# Design review: a minibinder against a C-type lectin domain

The starting design was an 83-residue minibinder that lay mainly along its first helix, against a loop-rich face of a C-type lectin domain-containing protein from Bifurcata.

Target sequence: MYCNNRPICTNNTHTHNTHTISILPAVLPSPSTPTECCPDGWIGYQRKCYYFSDSDRNWTSSQNYCASFDASLVVIDSEEEMSFLRRYKGAADHWIGLQRMNDQEPWKWINGTIFNNWFEIRGGGESAYINHEGVASSSGHREEPWICSKPVHKSERTVDN

Starting binder: FSEEDRARLARLADGIIQERRSLLRKEERYAAEYRAAGGDEKDPEVQRLLRLVENAGQLFLEAINAYDEGFREALEDAARRQQ

A model of the two together, with the target as the first chain:
């Protein structure tokens, strides 16, 4: 098992991993346990990696940024994830991966899933952002910070072909 | 107006409220950074903040114009259904 460059992600010993697979509960997670890791500058939470931008872009440019890291604007799957994002983002509004064609069409997540209305989206725009109260919408031409997400990549890899 | 028409108009009105709240929060953030920088207009950081405020204001006006057009369209659609 290994993770590029990060002690928290790297088990830089090849594989004592059979120990961890069989469970070492009283010991902290063994280095031989598969670990999940995120790129430098990304934040790990519940098996996802998140990037909170330092700059502002319109919605499309934000999504293109995320895609260049094999990620997308964040897709929010749970209330726990929502609460984490609202807390960690700080005061600024941030683009998320939720759009609609117009105010009469259903919202869709960037991954293609139709939004099932498990939270309210305020406003009349076509692109969604998260603020400190929840989710609102605006024209995607507004420049905002943004949040990318992608699944953690399992850092354990055997040396073989 | 039907209930659907009223809901559409209410959502558009909420849109303006959300745009204004977002702009105010941005302005508060930039104003705080401006005060922390000491307000010297020759300071490059102050110049950056002044540009950010101007850009936010311009984008807000563009958003308001789009919502005004949306209101006009919704009212015209409702009027056509009355005929």
């Amino acid at each position: 098992m290994y993770c590029n460059n990060r002690p928290i992600c790297t088990n830089n010993t090849h594989t004592h991993n059979t120990h961890t697979i069989s469970i070492l509960p009283a010991v902290l997670p063994s280095p031989s346990t598969p670990t999940e890791c995120c790129p430098d500058g990304w934040i790990g939470y519940q098996r996802k990696c998140y990037y909170f931008s330092d700059s502002d872009r319109n919605w499309t440019s934000s999504q293109n940024y995320c895609a260049s890291f094999d990620a997308s604007l964040v897709v929010i799957d749970s209330e726990e994830e929502m609460s984490f994002l609202r807390r960690y983002k700080g005061a600024a509004d941030h683009w998320i991966g939720l759009q609609r064609m117009n105010d009469q069409e259903p919202w869709k997540w960037i991954n293609g899933t139709i939004f099932n209305n498990w939270f309210e989206i305020r406003g009349g725009g076509e692109s969604a952002y998260i603020n400190h109260e929840g989710v609102a919408s605006s024209s995607g031409h507004r420049e905002e910070p943004w949040i990318c997400s992608k699944p953690v990549h399992k850092s354990e890899r055997t040396v073989d072909n | 107006f039907s209930e659907e028409d009223r809901a559409r108009l209410a959502r558009l009105a909420d849109g303006i409220i959300q745009e204004r709240r977002s702009l105010l929060r941005k302005e508060e953030r930039y104003a705080a950074e401006y005060r922390a920088a000491g307000g010297d207009e020759k300071d490059p950081e102050v110049q950056r903040l002044l540009r950010l405020v101007e850009n936010a204001g311009q984008l807000f006006l563009e958003a308001i114009n789009a919502y005004d057009e949306g209101f006009r369209e919704a009212l015209e659609d409702a009027a056509r259904r009355q005929q």

The first helix ran from the target's Asp103, past Arg122 and Ser138, to Arg142, Glu144 and Asp56, making mostly charged and polar contacts. All structures here were computed, and each reported effect rests on a model's assessment of the interface, with nothing measured. Each round modified the template, meaning the best design up to that point.

## Round 1: Arg29

Tyrosine went in place of binder Arg29, a first-helix residue that formed a salt bridge with target Asp56. This probably left the binder holding the target less tightly. The variant could not be placed reliably, so its contacts were unknown, but a neutral ring could not have kept the charge pairing.

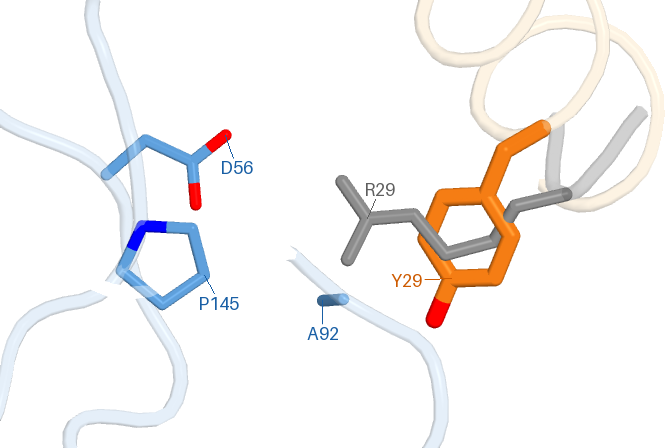
Tyrosine in place of Arg29 near target Asp56, with the old side chain gray, the new one orange and target residues blue. Dashes in these pictures mark polar contacts in a single prediction; the text follows the consensus of the predictions, so the two can differ.

## Round 2: Glu19 and Arg25

Glutamine replaced binder Glu19, which hydrogen-bonded to target Ser138 and paired with Arg142. Tyrosine replaced binder Arg25, which only grazed target Ala91 and Asp93. Scoring the pair suggested much poorer binding. No dependable complex emerged, and this round alone could not divide the loss between the substitutions.

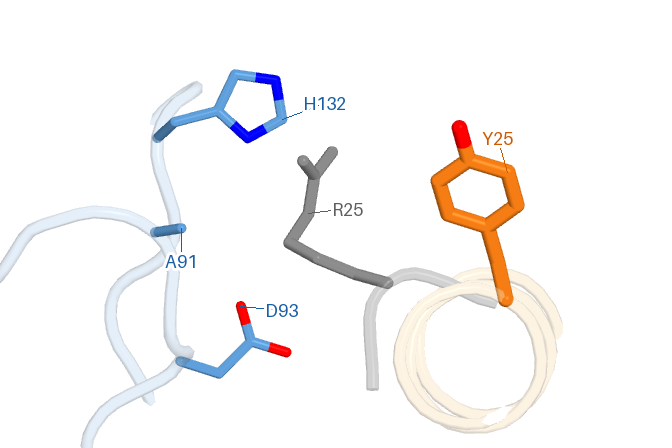
Tyrosine in place of Arg25, overlaid on the template's pose near target Ala91 and Asp93.

## Round 3: Gly15

Aspartate went in place of binder Gly15, which lightly brushed target Gly123 and Gly124. The binder bearing it fell far below the template in the predictions. Its placement was uncertain. Glycine may have let the helix approach this loop closely, leaving little room for a charged side chain.

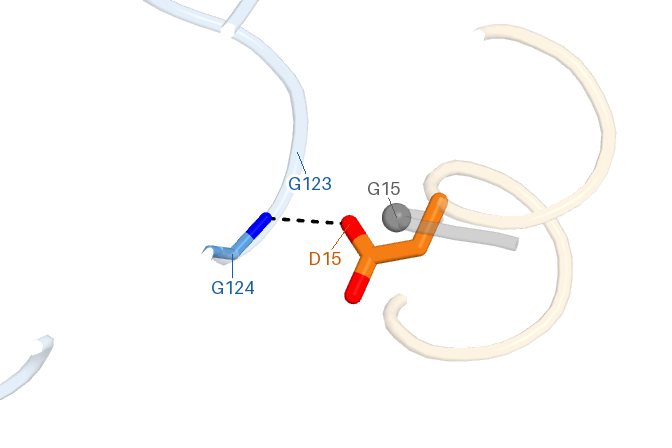
Aspartate in place of Gly15, beside target Gly123 and Gly124.

## Round 4: Asp14

Arginine replaced binder Asp14, which made a salt bridge with target Arg122 and a hydrogen bond to the Gly123 backbone. The variant was predicted to bind far less avidly than the template. The model settled on no arrangement, though the reversed charge would plausibly have been repelled by Arg122.

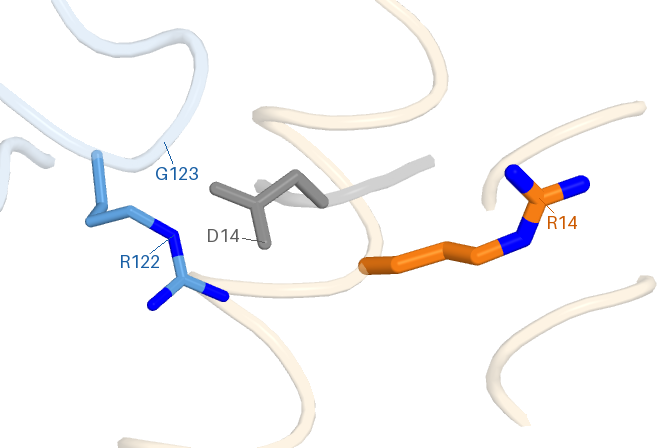
Arginine in place of Asp14, overlaid on the template's pose by target Arg122 and Gly123.

## Round 5: Asp14

Alanine went in place of binder Asp14, the partner of target Arg122 and Gly123. The prediction flagged a large possible affinity loss, with no trustworthy docking. Since alanine added neither bulk nor positive charge, losing the aspartate's own interactions appeared costly enough.

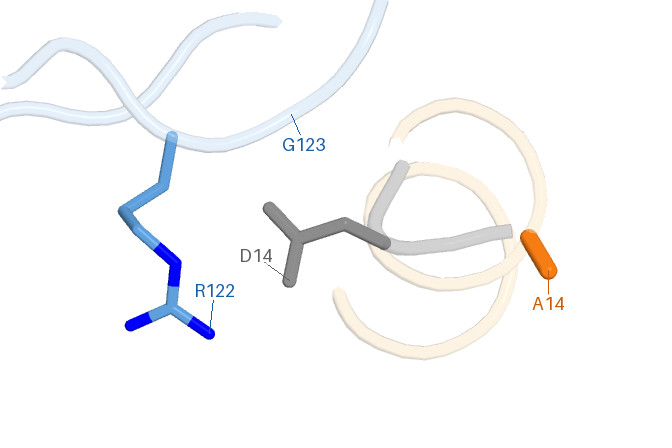
Alanine in place of Asp14, overlaid on the template's pose by target Arg122 and Gly123.

## Round 6: Arg8 and Arg11

Leucine replaced binder Arg8, which was paired with target Asp103, and threonine replaced binder Arg11, which skimmed target Gly123 and Gly124. Together they probably left the binder far more weakly attached. The complex was poorly defined. The missing salt bridge was one candidate cause, but neither substitution was tested alone.

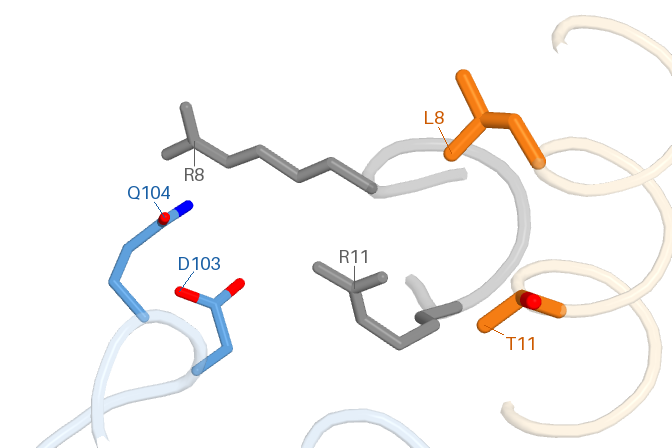
Leucine in place of Arg8 and threonine in place of Arg11, with target Asp103 and Gln104.

## Round 7: Glu19

Glutamine alone went in place of binder Glu19, the partner of target Ser138 and Arg142. Scoring it suggested much poorer binding, and no reliable pose was found. Glutamine retained the size and could still hydrogen-bond, which pointed to the negative charge as the important feature. This substitution could have accounted for the loss in round 2.

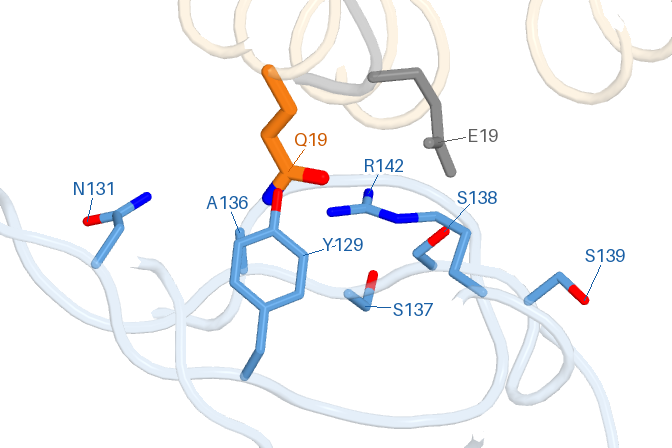
Glutamine in place of Glu19, overlaid on the template's pose near target Ser138 and Arg142.

## Round 8: Arg8

Serine replaced binder Arg8, which reached target Asp103 through a salt bridge. The binder bearing it underperformed the template in the model and could not be positioned with confidence. Short, neutral serine presumably forfeited that pairing. The drop was smaller than in round 6, where leucine or the second substitution may have added a cost.

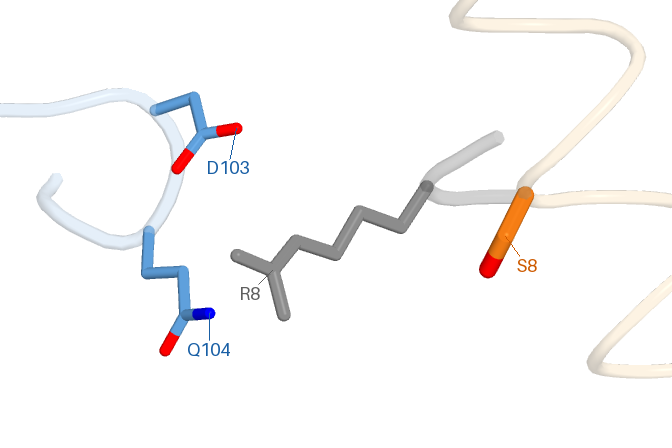
Serine in place of Arg8, near target Asp103 and Gln104.

## Round 9: Asp14

Serine went in place of binder Asp14, which engaged target Arg122 and the Gly123 backbone. The variant was expected to bind far less avidly than the template. Its pose was unresolved. A small polar side chain apparently could not stand in for the carboxylate.

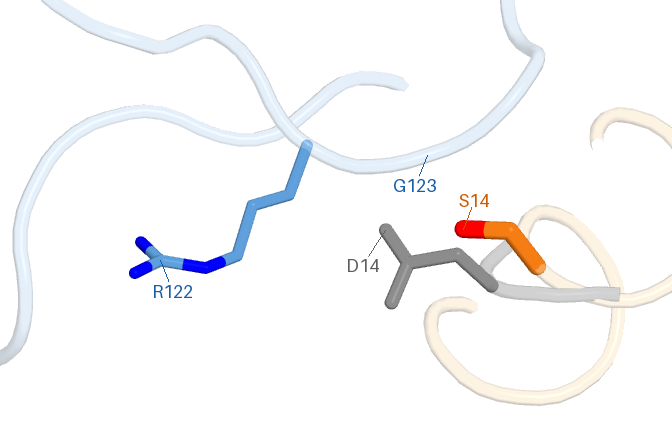
Serine in place of Asp14, next to target Arg122 and Gly123.

## Round 10: Glu19

Proline replaced binder Glu19, which linked target Ser138 and Arg142. The model flagged a large possible fall in affinity and offered no credible placement. Proline removed the charge, as glutamine had, and may also have distorted the first helix.

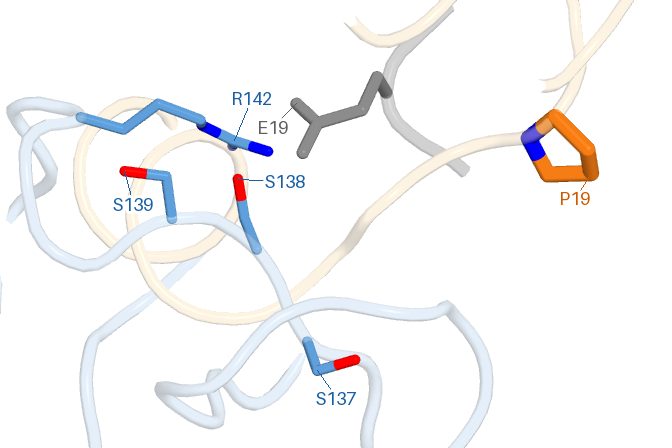
Proline in place of Glu19, overlaid on the template's pose near target Ser138 and Arg142.

## Round 11: Gln18 and Glu19

Lysine went in place of binder Gln18, which rested against target Arg122, and glutamine in place of binder Glu19, which contacted target Ser138 and Arg142. The pair probably left binding much weaker, and the docking was uncertain. Glutamine alone had already produced a large drop, so the lysine could not be judged.

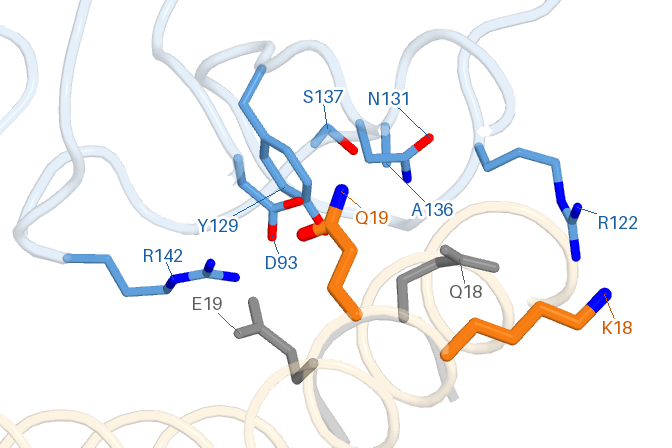
Lysine in place of Gln18 and glutamine in place of Glu19, overlaid on the template's pose near target Arg122 and Arg142.

## Round 12: Ser22

Valine replaced binder Ser22, which hydrogen-bonded to target Asp93 and Arg142. Scoring it suggested better binding, and the variant became the template.

Val22 packed against target Arg142, whose side chain has a nonpolar stretch that may have suited valine better than serine. Elsewhere, binder Arg48 and Arg51 gained salt bridges to target Asp56 and Glu143, respectively, and binder Gln18 met target Gly123. Binder Arg29 lost target Asp56, Lys26 lost its bond to the Glu143 backbone, and Tyr67 left Gly124. The gain may therefore have reflected a broader resettling.

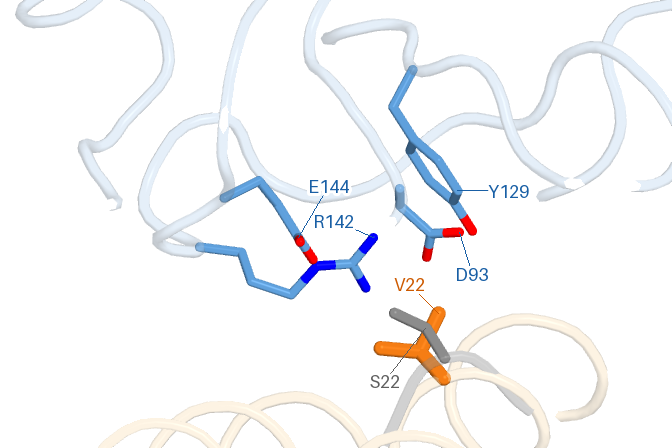
Valine in place of Ser22, among target Asp93, Tyr129, Arg142 and Glu144.

## Round 13: Asp14 and Glu19

Histidine went in place of binder Asp14, the partner of target Arg122 and Gly123, and asparagine in place of binder Glu19, the partner of target Ser138 and Arg142. The binder bearing both was predicted to perform far worse than the template. It had no well-defined pose. Removing both acids fitted the earlier losses, although their shares could not be separated.

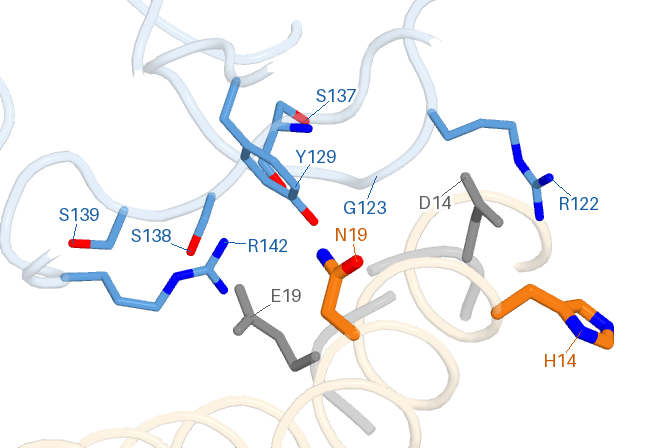
Histidine in place of Asp14 and asparagine in place of Glu19, overlaid on the template's pose near target Arg122, Ser138 and Arg142.

## Round 14: Phe1

Methionine replaced Phe1, at the binder's N-terminus, which had no consistent contact with the target. The variant was predicted to bind more avidly than the template and was carried forward.

Met1 made no lasting contact either. Binder Arg8 and Asp14 gained packing against target Gln104 and Arg122, respectively, while binder Gln18 left Gly123 and binder Arg11 approached the like-charged target Arg100. These distant shifts did not clearly explain the result.

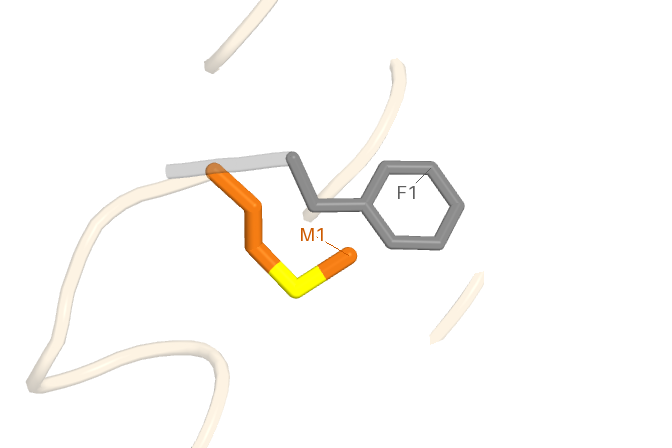
Methionine in place of Phe1, with no target residue close enough to draw.

## Round 15: Leu59 and Leu75

On the binder's second helix, serine went in place of Leu59, which lay against target Ser139 and Arg142, and glutamate in place of Leu75, which had no regular target contact. The prediction flagged a large possible affinity gain, and both substitutions entered the template.

Ser59 hydrogen-bonded to target Ser138 and still packed against Arg142, while Glu75 stayed out of the interface. Binder Asn55 gained packing on target Arg142 and Glu143, binder Leu12 reached target Gly124, and binder Arg11 moved away from target Arg100. A smaller, polar residue may have let the helix sit closer to this serine-rich stretch, but neither substitution was isolated.

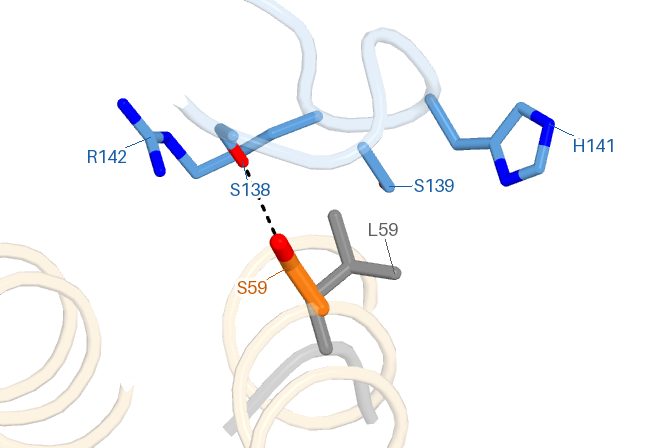
Serine in place of Leu59, facing target Ser138, Ser139, His141 and Arg142.

## Round 16: Glu19 and Glu62

Tyrosine replaced binder Glu19, which engaged target Ser138 and Arg142, and glycine replaced Glu62, which hydrogen-bonded from the binder's second helix to target Ser139 and His141. The pair probably left the binder far less tightly bound, and no convincing complex formed. Losing the charge at position 19 could have sufficed, so the value of Glu62 remained open.

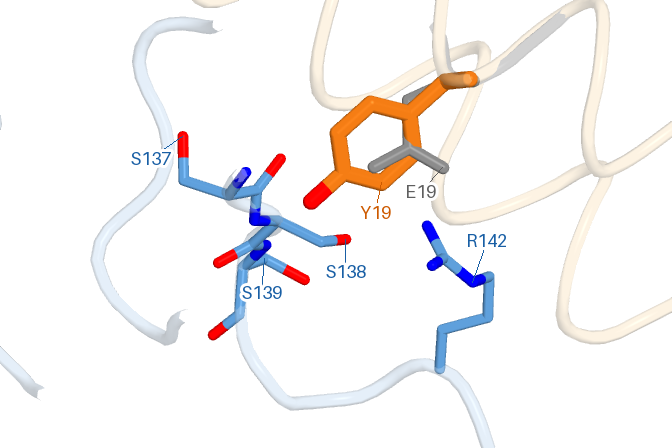
Tyrosine in place of Glu19, overlaid on the template's pose near target Ser138 and Arg142.

## Round 17: Arg25

Glutamate went in place of binder Arg25, which by now formed a salt bridge with target Asp93. Scoring it suggested essentially unchanged binding, and the template was retained. Glu25 sat near the like-charged Asp93 without evident cost, so that bridge seemed to contribute little, perhaps because water screened it.

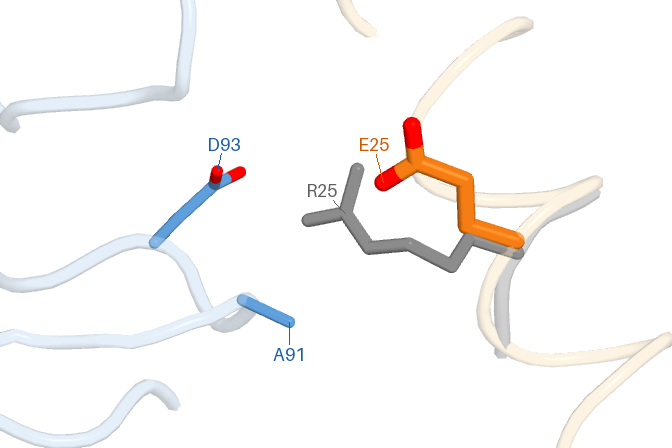
Glutamate in place of Arg25, near target Ala91 and Asp93.

## The final design and what the target favored

The best design came from round 15 and carried Met1, Val22, Ser59 and Glu75. It was predicted to bind far better than the start, with a confidently modelled interface.

Final binder: MSEEDRARLARLADGIIQERRVLLRKEERYAAEYRAAGGDEKDPEVQRLLRLVENAGQSFLEAINAYDEGFREAEEDAARRQQ

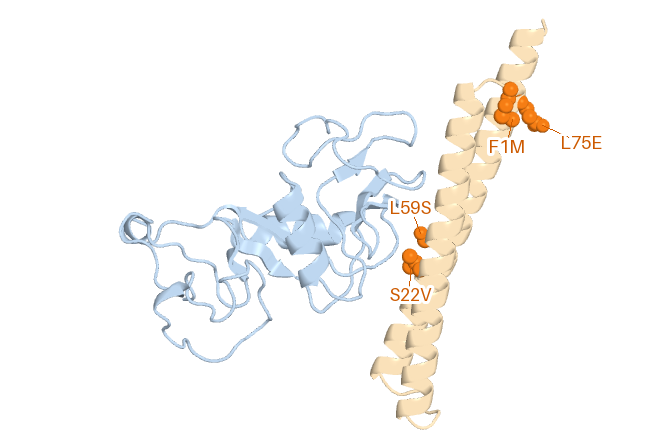
The final complex, with the target pale blue, the binder pale orange and the side chains that differ from the start as orange spheres.

Above all, the predictions favored two acidic binder residues: Asp14 against target Arg122 and the Gly123 backbone, and Glu19 against target Ser138 and Arg142. Every variant that replaced either fared far worse. They also favored keeping binder Arg8 opposite target Asp103 and glycine at position 15, beside the target's glycine loop, though only aspartate was tried there.

Around target Arg142, the model preferred valine to serine at binder position 22 and, with the caveat that it arrived alongside Glu75, a small polar residue at 59. Binder Lys26, Arg48, Leu52, Asn55, Ala56 and Glu62 extended the interface over target Asp56 and the Ser139 to Glu144 loop, but none was tested alone.

Salt bridges were not equally valuable: reversing the charge at binder position 25 made little difference. The predictions argued against neutralizing positions 14 or 19, placing an acid at 15, or removing Arg8, and, on the starting design at least, against tyrosine at 29.